Point mutants of a minibinder against an ASCH domain-containing protein

The target is an ASCH domain-containing protein.

Target sequence: MISVGVAVGRNTKSVIWAKILKQRKKENYLKILLRKRVSESMKTLKFREQLASEVLKGEKTATWRLFDDKDLKVGDIVELVVWETNEKFAKVEITEVTEKNLGDVEENDYEGHEKFQDKESMLKSYQQYYGDKVNFSTLAKLVRFKLLESQ

Starting binder sequence: QPPLPPEFLAALRAAAQSDDDQMPESLVQLLLEYVEKEGEKGLELAERVIRRYRRMRYARAAGDPPN

In silico complex, binder last:
Amino acid sequence: MISVGVAVGRNTKSVIWAKILKQRKKENYLKILLRKRVSESMKTLKFREQLASEVLKGEKTATWRLFDDKDLKVGDIVELVVWETNEKFAKVEITEVTEKNLGDVEENDYEGHEKFQDKESMLKSYQQYYGDKVNFSTLAKLVRFKLLESQ
Amino acid sequence: QPPLPPEFLAALRAAAQSDDDQMPESLVQLLLEYVEKEGEKGLELAERVIRRYRRMRYARAAGDPPN
Repeated sequence: MISVGVAVGRNTKSVIWAKILKQRKKENYLKILLRKRVSESMKTLKFREQLASEVLKGEKTATWRLFDDKDLKVGDIVELVVWETNEKFAKVEITEVTEKNLGDVEENDYEGHEKFQDKESMLKSYQQYYGDKVNFSTLAKLVRFKLLESQ
Repeated sequence: QPPLPPEFLAALRAAAQSDDDQMPESLVQLLLEYVEKEGEKGLELAERVIRRYRRMRYARAAGDPPN
């Protein structure tokens, strides 16, 4: 009678303890998942709607950045956002980063990049955005990327 | 969908003002507290908060031309 009572009480406590341990292990796992999720890269680049369409078609695979405030590096995972709507449309990986003066860009640099009519048109396009501080000696970061997923 | 708890709305507004590419640790800690207390339901809430934070960040002005 005493042994039976002790055995029943012991078995009940063992079941409760096993449930507590299982719950704590699940909580630790969920917290690990959350930490991974929040540590994902938040780097974004915006493209006008027409250019975003070209990215999705595989026609645009490069972007040229002056004054890169994102510090884009090879291997970075970057989310692409439509400028007009602020909607994410793609995720890409940066595959190449090179630097040269705007005046030194050459025909090979245009592969996968929208064409300017000539170097003067290119310069005026950047000057319309940044003002006259931009000239042919301004450093451009030539960034190539590959599409990982769309939408 | 039920509205986010008020503490998350306040934390989201504060976090969205940061220039950093990373979610502020104070917001991360609040998310961890909910996961600890609510389990998978807390993780579902955390995902809603994270997605809203990302959309707020997407709406910030670009530094470069959108080219």

All structures and effects described here come from computation, not from experiment.

Mutant 1. The binder mutation Y58->N is predicted to be a large loss for binding against the starting design, which serves as the reference until a mutant improves on it. In helix 3, Y58 lies against target T44, E79, V81 and K88 and hydrogen-bonds to E79. Asparagine keeps only the V81 contact and a backbone hydrogen bond to target K46, probably because it is too small to cover this patch. Nearby, binder R54 loses its salt bridge with target E79.

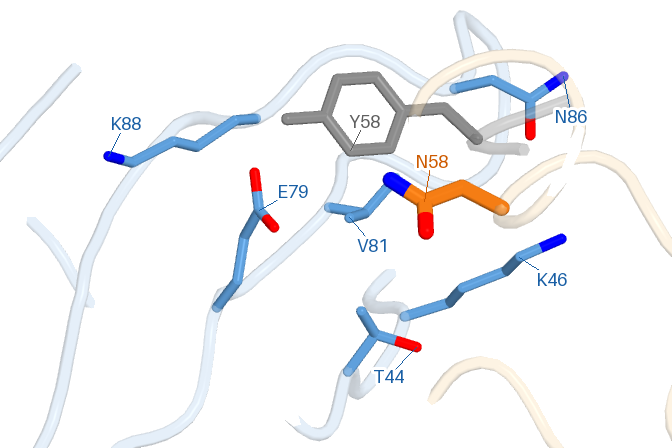
Y58->N with target T44, K46, E79, V81 and K88, showing the old side chain in gray, the new one in orange and target residues in blue. Each close-up shows one of several predicted models, with close polar atoms joined by dashes; some don't hold up in repeat predictions, and the text doesn't count them.

Mutant 2. Relative to the reference, D64->R is expected to make the interaction with the target much weaker. D64, in the binder's C-terminal loop, rests against target R65 and forms hydrogen bonds with target Y129 and Y130. The mutant cannot be placed reliably on the target. A long, positive side chain plausibly suits a site beside R65 poorly, even with the acidic target D69 nearby.

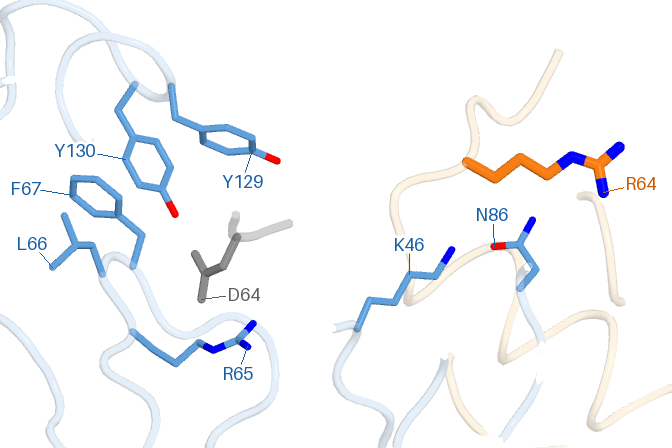
D64->R superposed on the reference pose, with target K46, R65, F67, Y129 and Y130.

Mutant 3. The D64->Y variant is predicted to bind the target much worse. It too yields no dependable model of the complex. Tyrosine adds no positive charge, so added bulk or the missing carboxylate near target R65 and Y130 is a likelier common cause than repulsion alone.

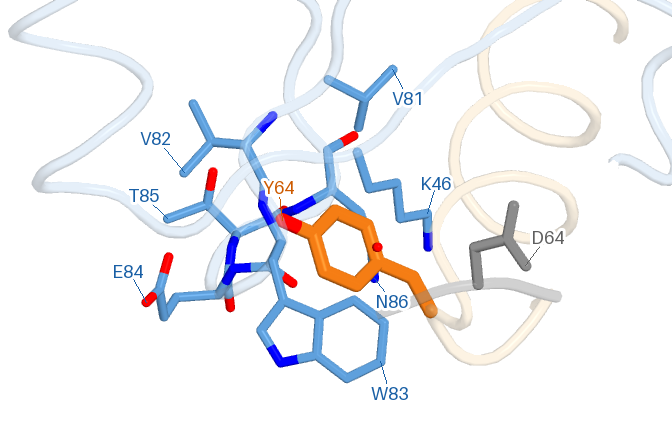
D64->Y superposed on the reference pose, with target K46, V81, W83 and N86.

Mutant 4. The modelled interaction of the E36->S variant loses considerable strength against the reference. E36, in binder helix 2, only grazes target E27 and K31, yet with serine the binding mode becomes uncertain. Such marginal contacts do not explain so large an effect.

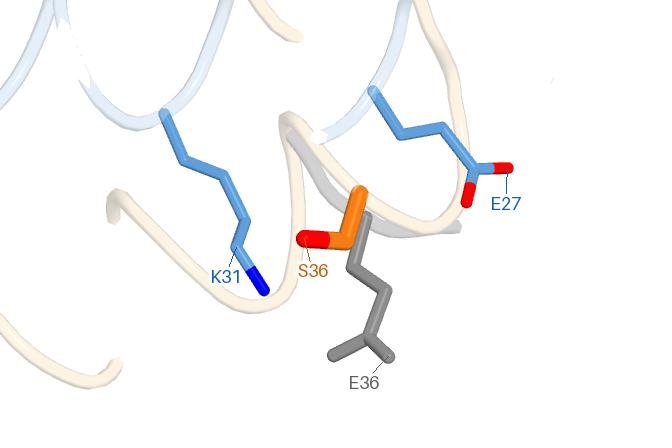
E36->S overlaid on the reference pose, with target E27 and K31.

Mutant 5. By prediction, R51->D is a major loss for binding. R51, in binder helix 3, has no persistent contact with the target, and the mutant has no well-defined placement. The charge reversal may disturb the binder's own helix or its electrostatics, but the contacts offer no explanation.

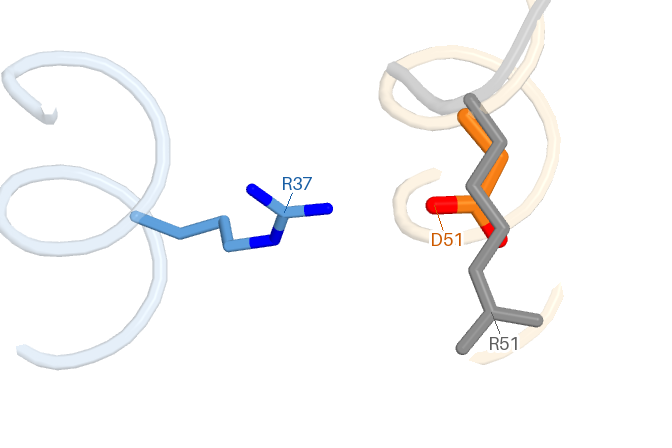
R51->D overlaid on the reference pose, with target R37.

Mutant 6. Compared with the reference, R54->T makes the computed interaction far weaker. From binder helix 3, R54 forms salt bridges with target E40 and E79 and leans on target M42, despite lying close to the like charge of target R37. No reliable complex emerges with threonine, which presumably lacks both the reach and the charge to engage these acidic residues.

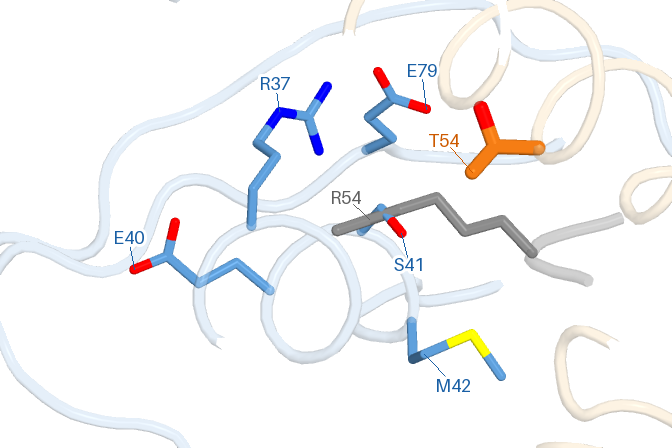
R54->T with target R37, E40, S41, M42 and E79.

Mutant 7. The Y53->M variant is predicted to bind the target better. Methionine at this helix 3 position packs against target M42, as tyrosine does. Two hydrogen bonds appear nearby, one between the backbones of binder D21 and target M42, the other from binder R54 to the backbone of target S41. The slimmer, more flexible side chain may let the binder settle more closely against this target loop. The mutation is carried forward, and this mutant becomes the reference.

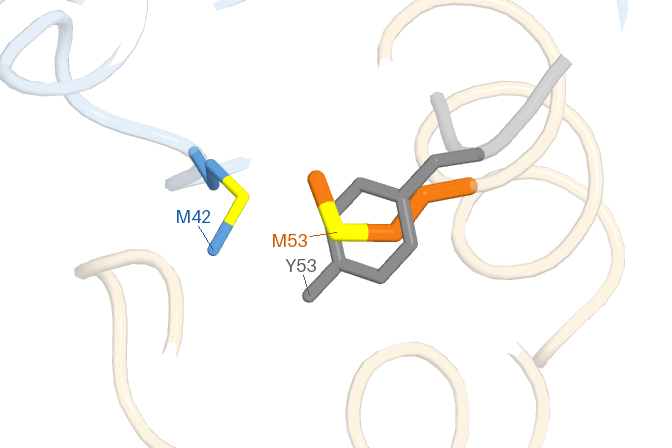
Y53->M with target M42.

Mutant 8. The modelled interaction of the L43->V variant roughly keeps the strength of the reference. In binder helix 3, leucine touches target L34, whereas valine touches target L30. Binder L31 also loses its contact with L34, while binder Q22 gains a hydrogen bond to the backbone of target S39. These changes appear to offset one another, and the mutation is not retained.

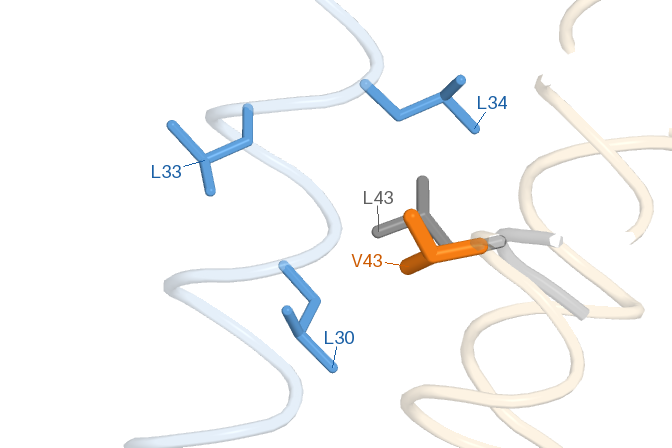
L43->V with target L30, L33 and L34.

Mutant 9. A61->W is computed to be a large loss for binding. A61 sits in the binder's C-terminal loop without any lasting target contact, and the tryptophan mutant cannot be positioned with confidence. The contacts leave the cause open, although a bulky ring could disrupt a loop whose neighboring residues engage the target.

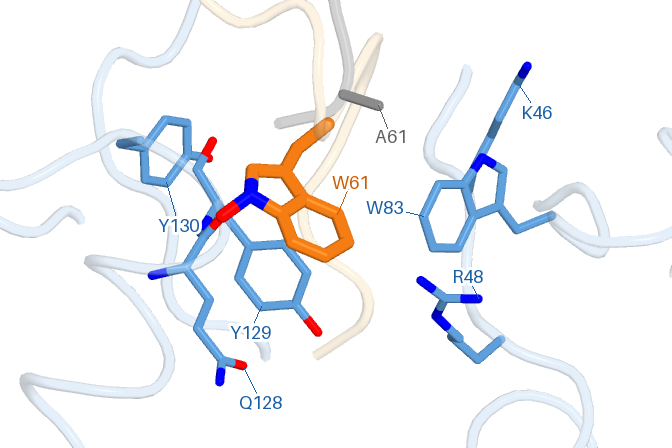
A61->W with target K46, R48, W83, Y129 and Y130.

Mutant 10. Relative to the reference, R54->V is predicted to weaken the interaction greatly. Here binder R54 forms a salt bridge with target E79 and a hydrogen bond to the backbone of target S41. A valine side chain can make neither, and the mutant finds no convincing binding mode. Together with the threonine result, this suggests that a short, branched residue, polar or not, cannot stand in for arginine.

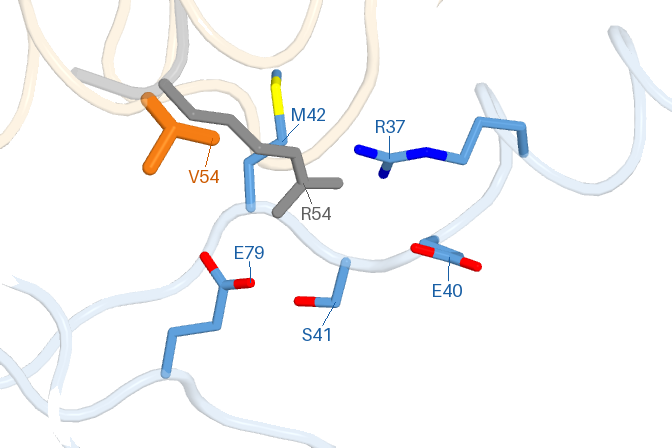
R54->V superposed on the reference pose, with target R37, E40, S41, M42 and E79.

Mutant 11. The E36->D variant is expected to bind the target better. In the current reference, binder E36 lies against target K31 and forms a salt bridge with it, and aspartate preserves both interactions. The only other change is a lost contact between binder L32 and target R35, so the contacts do not account for the gain. One possibility is that the shorter side chain gives up less freedom on pairing with the lysine. This mutant, carrying both Y53->M and E36->D, becomes the reference.

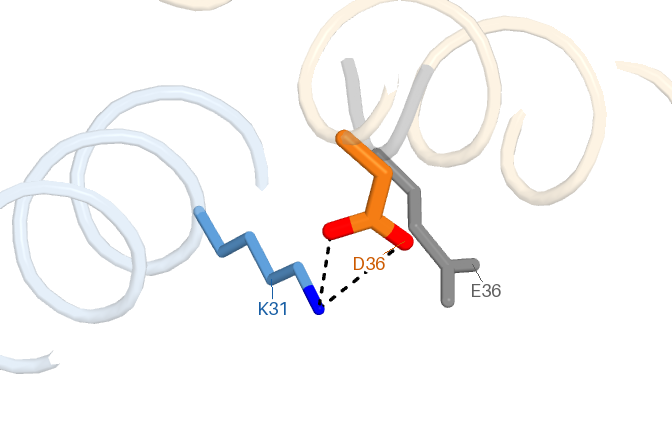
E36->D with target K31.

Mutant 12. The predicted interaction of the D64->Y variant loses much strength against the new reference. Binder D64 now has a salt bridge with target R65 as well as its hydrogen bond to target Y130. Tyrosine forfeits both and only brushes target W83 and Y129. Binder R60 also loses its backbone hydrogen bond to target K46, and binder P66 its packing against target K46 and F47. The aspartate thus seems to anchor the surrounding loop.

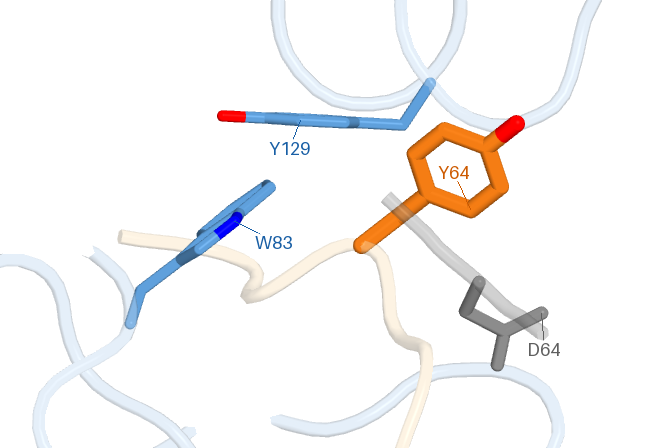
D64->Y with target W83 and Y129, the reference binder being superposed on the mutant pose.

Mutant 13. D36->S is predicted to be essentially neutral for binding. Serine replaces the packing and salt bridge at target K31 with a hydrogen bond, and binder L43 gains a contact with target L33. A negative charge therefore appears dispensable in this background. Serine fares far worse in mutant 4, where the binder still has Y53, and the contacts do not explain the difference. The reference keeps D36.

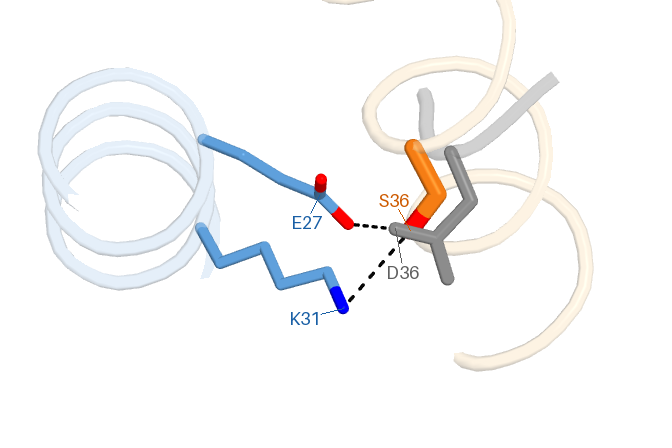
D36->S with target E27 and K31.

Mutant 14. Against the reference, Y58->A makes the modelled interaction much weaker. Alanine retains the backbone hydrogen bond to target K46, but loses the hydrogen bond to target E79 and all packing against target T44, E79, V81, N86 and K88. Binder R54, R57 and R60 each lose a contact too. As with asparagine, the likely cause is removal of the broad ring and its hydroxyl.

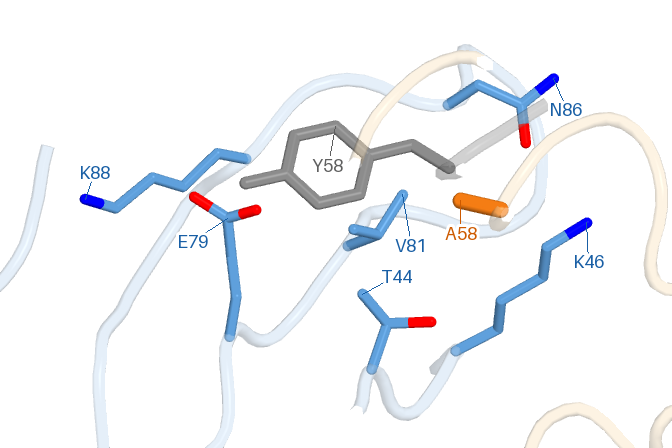
Y58->A with target T44, K46, E79, V81, N86 and K88.

Mutant 15. The L31->I variant is computed to bind the target much worse. Both isomers touch target L34 from binder helix 2, but the surrounding packing shifts. Binder L32, V35 and E40 lose packing against target L34, L30 and K26, respectively, while binder L32, L43 and A46 gain it against target R35, L30 and L34. Branching next to the backbone may alter how the helices sit, although this exchange of contacts hardly explains the size of the loss.

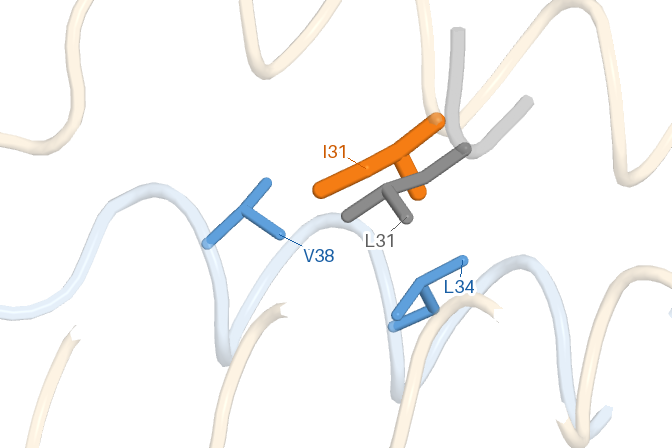
L31->I with target L34 and V38.

Mutant 16. The interaction of the Q22->D variant is predicted to lose a great deal of strength against the reference. Binder Q22, a loop residue, makes only glancing contact with target M42, and the mutant's position on the target is unresolved. A further negative charge beside binder D21 might unsettle that residue's backbone pairing with M42, but the contacts establish no cause.

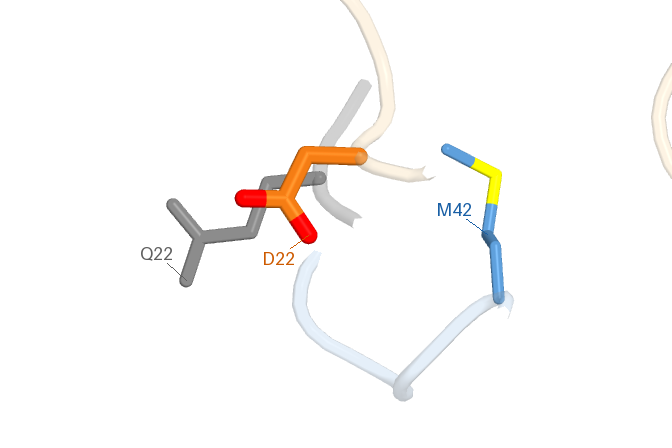
Q22->D overlaid on the reference pose, with target M42.

The best design overall is mutant 11, which combines Y53->M and E36->D. Its interface is modelled with confidence, and it is predicted to bind far better than the starting design.

Final binder sequence: QPPLPPEFLAALRAAAQSDDDQMPESLVQLLLEYVDKEGEKGLELAERVIRRMRRMRYARAAGDPPN

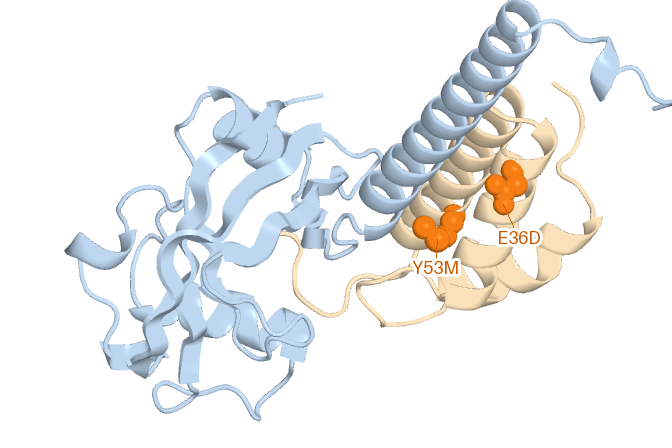
The final complex, with the target in pale blue, the binder in pale orange and the side chains from Y53->M and E36->D as orange spheres.

For this target, the predictions favor a binder that keeps three anchoring side chains. Tyrosine at 58 covers the target strand surface around T44, E79 and V81. Arginine at 54 reaches target E79 and the backbone of target E40 and S41. Aspartate at 64 pairs with target R65 and Y130. Methionine is preferred to tyrosine at 53, against target M42. At 36, facing target K31, aspartate is preferred to glutamate, and serine does about as well when binder M53 is present.

The target's helical patch of L30, L34 and V38 is met by hydrophobic binder residues, with leucine favored over isoleucine at 31 and either leucine or valine accepted at 43. Binder P65, P66 and N67 add further contacts, but their importance is untested. The predictions disfavor small residues at binder positions 54 and 58, bulky ones at 61 and 64, and aspartate at 22 or 51, even though positions 22, 51 and 61 have little or no direct contact with the target.